The starting design is a nanobody of 112 residues, modelled against the phosphocarrier protein HPr from Bacillota. Every structure and binding outcome here is computed by a predictive model, not measured.

Target: MTQRTVTIKTSLDARQAAYFVQTASKFNSEIQVSVEDKKINAKSIMGTIALNMKEGQTATIFADGADEALAVEELAAVLC

Starting design: EVQLVESGGGLVQAGGSLRLSCVASGITLGNGLLAWYRQPPGNERDWVATIRGSETLYADSVKGRFTVSRDNAKNTLYLQMNSLEPEDTATYYCWDHKYDIWGQGTLVTVSS

Numbering runs sequentially along each chain rather than following an antibody scheme. The nanobody sits against helical parts of HPr, using its framework as well as its loops. Binder L33 in CDR1 lies against target I45 and M46, and binder T50, R52, E55 and L57 in CDR2 also gather around M46. In CDR3, W95 rests on target A14, while D100 forms a salt bridge and a backbone hydrogen bond with target R15.

From the framework, Y37 and W102 meet target A14, and W47 covers target I49, A50 and N52. Binder E44 and D46 pair with target K54, and binder D60 with target K38. Each candidate is compared with the parent, the best design so far, and all edits are to the binder.

What happens with R52H, which puts a ring in place of a long cation in CDR2?

Result: The candidate falls far behind in the prediction. Arginine rests against target M46, but with histidine the model finds no reliable placement for the binder. The shorter, stiffer side chain may fit poorly beside the methionine.

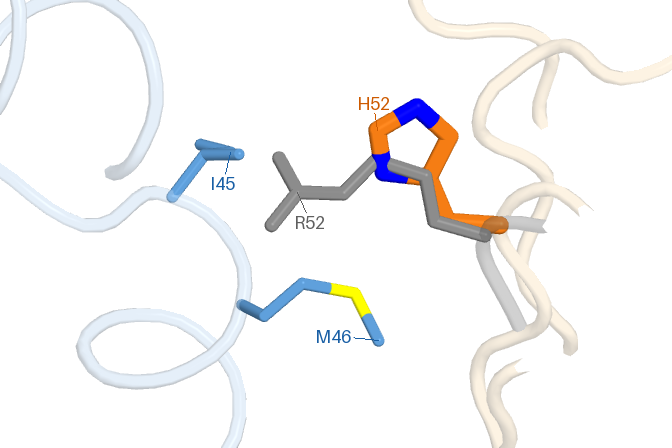
R52H is shown near target I45 and M46, with the old side chain gray, the new one orange and target residues blue. Throughout, dashed lines are the polar contacts of just the one model drawn; the text goes by what most predictions agree on, which may be fewer bonds.

How does R52E, a reversal of charge at the same site, compare?

Result: It is expected to enhance affinity greatly. Glutamate lies against target M46 just as arginine does, so the contacts do not explain the gain. Both have flexible stems that can line a methionine, and the negative charge may suit the surroundings better. R52E is carried forward.

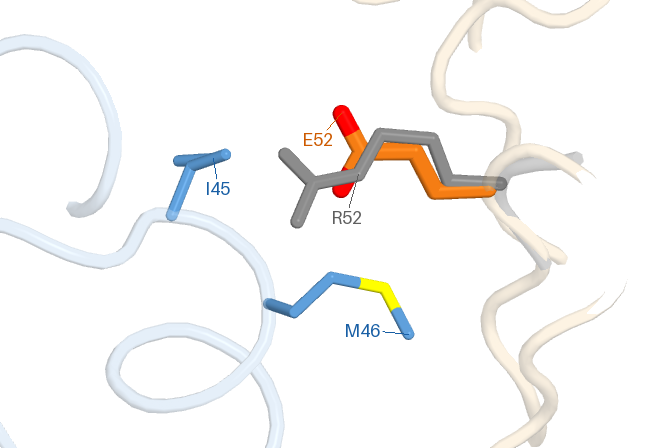
R52E is shown beside target I45 and M46.

What does T50S, the removal of one methyl group in CDR2, do?

Result: This candidate ranks much lower. Serine still meets target M46, and binder W95 picks up target I49. However, binder Y37 loses its contact with target D13 and its hydrogen bond to the A14 backbone, and binder D100 loses its backbone bond to target R15. The methyl group may help set how the whole binder sits.

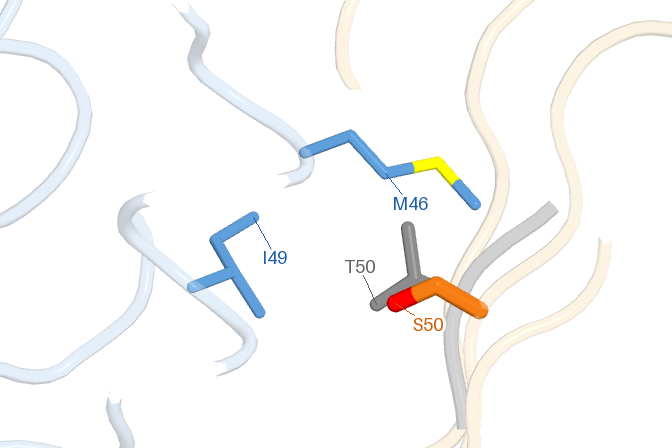
T50S is shown with target M46 and I49.

What follows from W95G in CDR3?

Result: The edit is predicted to diminish binding sharply. Tryptophan covers target A14, whereas the glycine version has no dependable docked arrangement. A small alanine on a helix leaves room for a broad ring, and removing that ring probably opens a gap and loosens the loop.

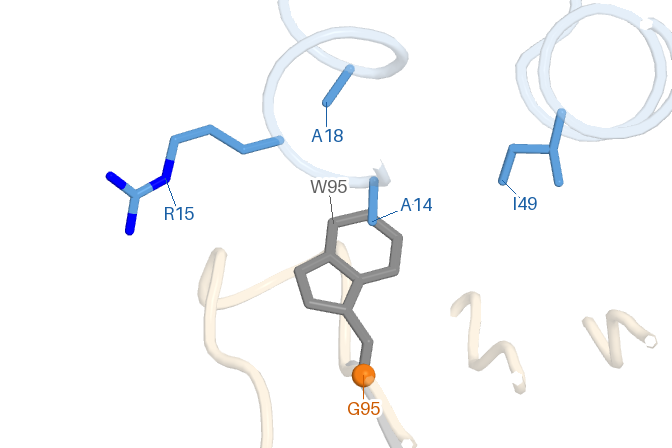
W95G is shown with target A14, R15, A18 and I49.

How does L33W fare in CDR1?

Result: It ranks far below the parent. Leucine contacts both target I45 and M46, and with tryptophan the model cannot settle on a complex. The indole may be too bulky for the space between these hydrophobic side chains.

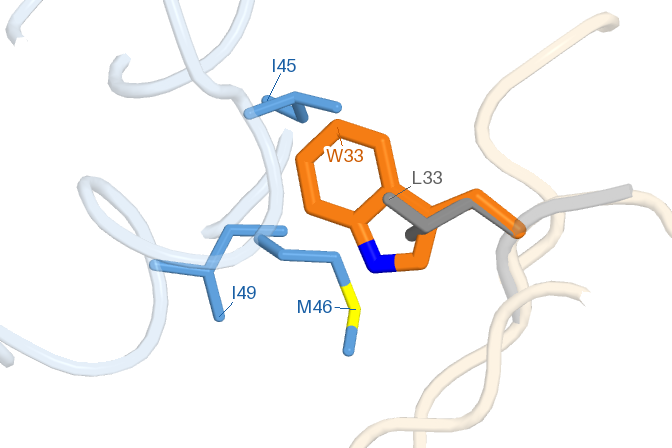
L33W is laid onto the earlier design's pose, with target I45, M46 and I49.

What about L57Q, which makes a CDR2 side chain polar?

Result: The candidate comes out ahead in the prediction. Glutamine keeps leucine's contact with target M46, and no new bond accounts for the gain. Plausibly its stem lines the methionine while its amide is more comfortable near water. L57Q joins R52E in the parent.

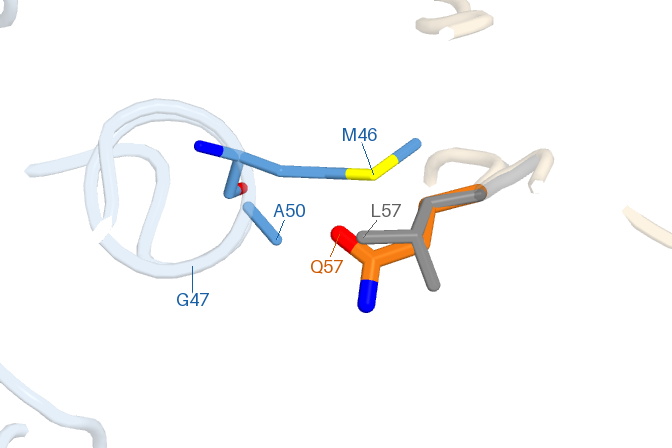
L57Q is shown beside target M46, G47 and A50.

What does T50S do with Q57 now in place?

Result: A large drop in affinity is expected here too. Serine stays on target M46 and binder W95 again gains target I49, but W95 leaves target A18, and binder Y37 and W102 both leave target D13. Similar behaviour in two parents suggests that threonine's branch helps position distant contacts.

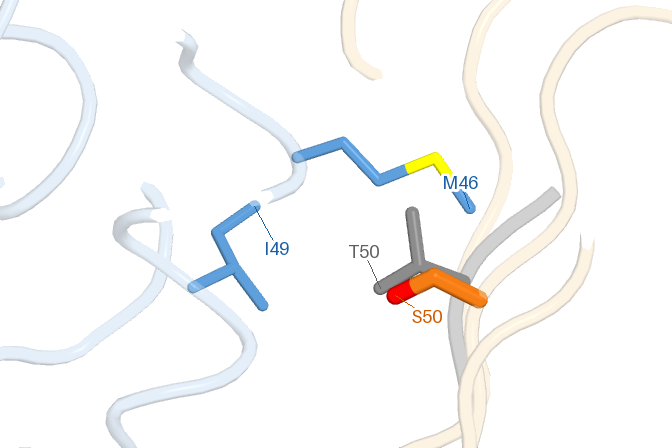
T50S is shown in this parent with target M46 and I49.

Where does L33F, with a smaller ring than tryptophan's, land?

Result: It lands far behind in the prediction. Leucine's fit against target I45 and M46 gives way to an uncertain placement of the binder. Phenylalanine is hydrophobic too, so shape seems to matter here as well as oiliness.

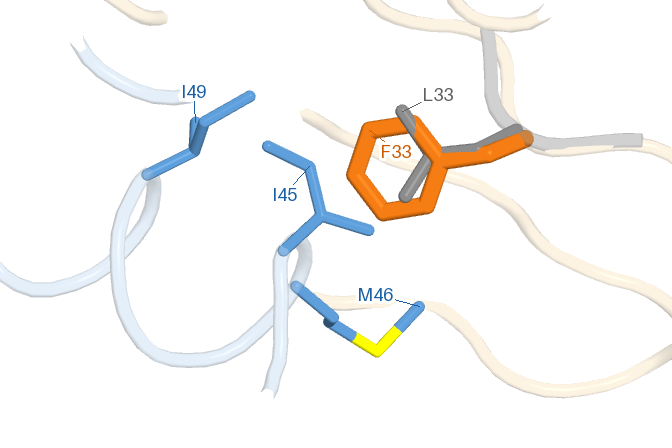
L33F is shown with target I45, M46 and I49.

What is the effect of T56R in CDR2?

Result: The ranking is essentially unchanged. Threonine only grazes target M46, and arginine does the same. This position probably lies too far toward the edge for added length and charge to count. The parent keeps T56.

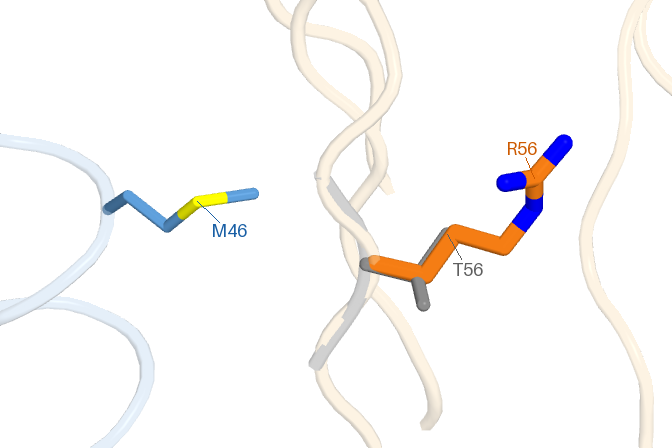
T56R is shown near target M46.

What happens when Q57A trims the neighbouring side chain to a methyl group?

Result: Predicted binding is greatly diminished. Glutamine lies against target M46, while alanine merely brushes M46 and A50. Binder E52 also loses M46, binder Y37 loses target D13, and binder D46 loses its hydrogen bond to target N52. Position 57 seems to need the reach that leucine and glutamine provide.

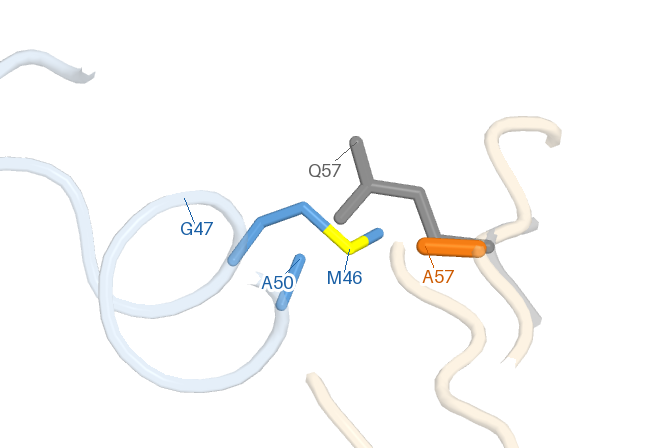
Q57A is shown with target M46, G47 and A50.

How does the interface respond to H97L in CDR3?

Result: The candidate ranks much lower. Leucine retains histidine's contact with target I45, yet binder W95 loses target A18 and binder W102 loses target D13. Histidine's compact, polar ring may hold its neighbours in a way that a branched hydrocarbon cannot.

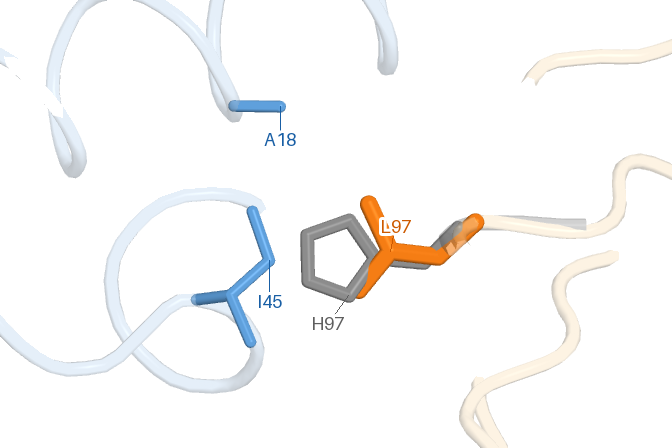
H97L is shown with target A18 and I45.

What comes of E55W in the binder's CDR2?

Result: It is expected to reduce affinity severely. The glutamate rests on target M46, and with tryptophan no trustworthy complex emerges. Aromatic rings often pair well with methionine, but this one is already surrounded, so crowding or the lost negative charge may be responsible.

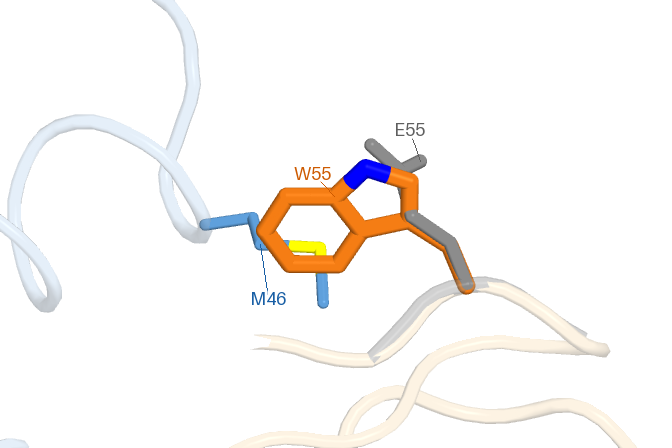
Binder E55W is laid onto the earlier design's pose beside target M46.

And D100Q, which exchanges an acid for an amide in CDR3?

Result: This edit is predicted to boost binding. Aspartate's salt bridge and packing with target R15 disappear, while the backbone hydrogen bond remains. Target A18 now meets binder H97 instead of W95. An exposed salt bridge can be worth little in water, and the loop may settle better without it. D100Q is carried forward with R52E and L57Q.

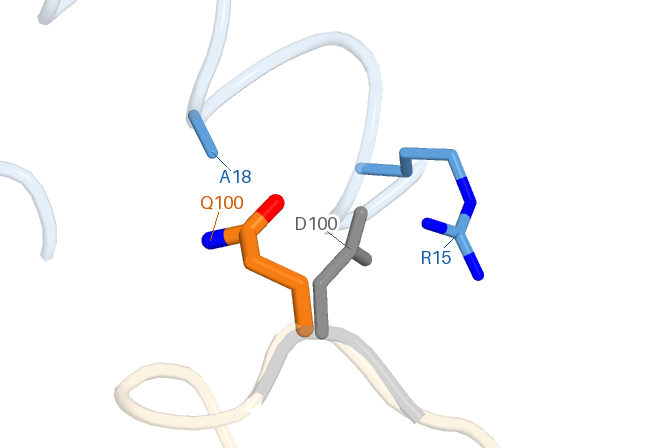
D100Q is shown with target R15 and A18.

How does H97Y, a larger ring at position 97, compare?

Result: The prediction puts it far behind. Tyrosine touches target A18 and I45, as histidine does in this parent. However, binder Y37 loses target D13 and its bond to the A14 backbone, and binder D46 loses its bond to target N52. As with leucine, the local contact survives while others go, suggesting that histidine's shape helps seat the binder.

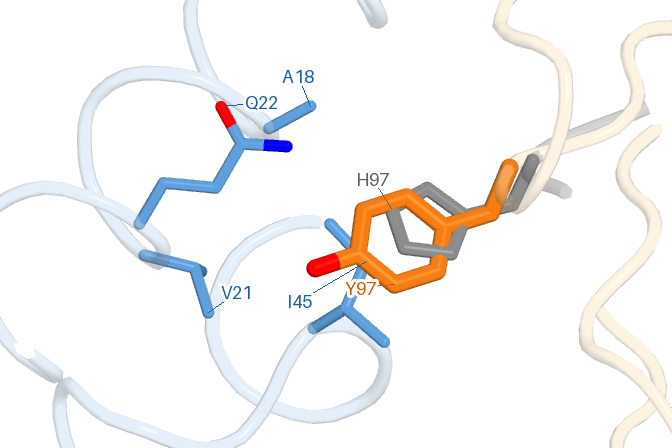
H97Y is shown with target A18, V21, Q22 and I45.

What does L33K, a flexible and charged side chain, bring to CDR1?

Result: It ranks far lower. Where leucine bridges target I45 and M46, lysine leaves the model unsure how the proteins meet. Placing a charge against this hydrophobic patch is probably costly, and an unbranched chain may fill it less well.

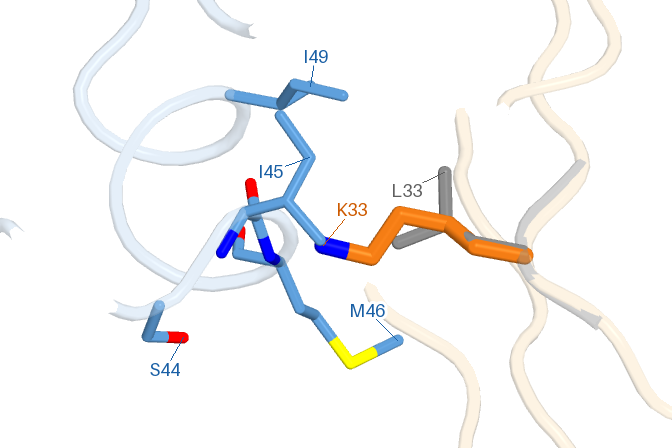
L33K is laid onto the earlier design's pose, with target S44, I45, M46 and I49.

What happens with Q57G?

Result: A steep loss of affinity is expected. The side chain that meets target M46 is gone, and the binder has no convincing placement. This agrees with the alanine edit in pointing to a need for length, though glycine may also loosen the backbone.

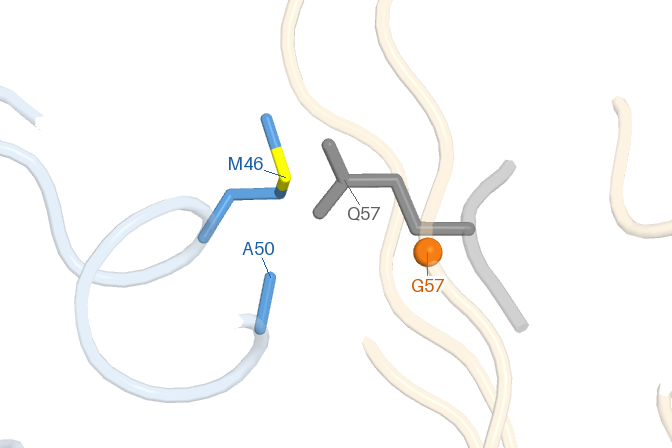
Q57G is shown with target M46 and A50.

How does L33Y, a ring bearing a hydroxyl, fare?

Result: The candidate comes out far behind in the prediction. With tyrosine replacing the leucine on target I45 and M46, the complex cannot be modelled reliably. Three aromatics and lysine behave alike here, which suggests a tight site suited to a compact aliphatic side chain.

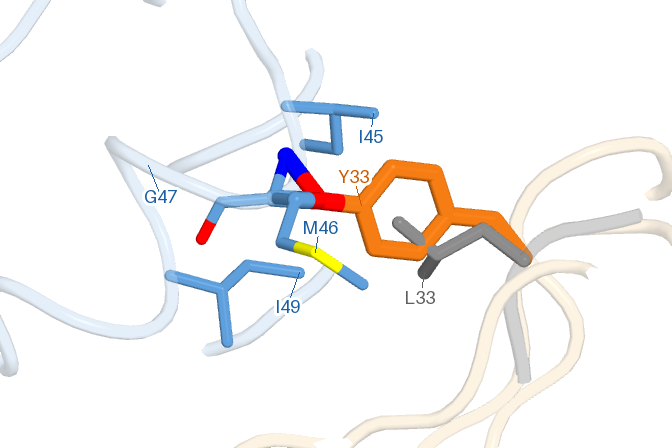
L33Y is shown with target I45, M46, G47 and I49.

The best design overall carries R52E, L57Q and D100Q. It ranks far above the start, and its interface is predicted with confidence.

Final design: EVQLVESGGGLVQAGGSLRLSCVASGITLGNGLLAWYRQPPGNERDWVATIEGSETQYADSVKGRFTVSRDNAKNTLYLQMNSLEPEDTATYYCWDHKYQIWGQGTLVTVSS

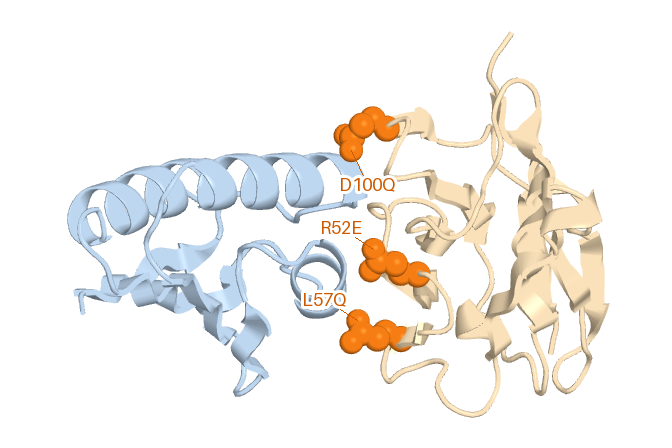
The final complex is shown with the target pale blue, the binder pale orange and the side chains that differ from the start as orange spheres.

What, then, does HPr want from a binder? The predictions favor a close fit around target I45 and M46, with a compact leucine at binder position 33, a branched threonine at 50, and flexible polar side chains in E52, E55 and Q57. Along target A14, R15 and A18, they favor the broad ring of binder W95 and the small ring of H97, which also reaches target I45. At binder position 100, neutral glutamine is preferred to aspartate, and the backbone bond to target R15 persists.

The framework completes the modelled interface, though these edits do not test it directly. Binder Y37 and W102 cover target D13 and A14, and W47 covers target I49, A50 and N52. Binder D46 and D60 pair with target K54 and K38, while binder E44 bonds to target S11 but sits near the like charge of target E55.

The predictions argue against aromatics or lysine at binder position 33, histidine at 52, tryptophan at 55, leucine or tyrosine at 97, and trimming the side chains at 50, 57 or 95. Above all, they favor side chains that fit around target M46 without disturbing the contacts near target D13 and A14.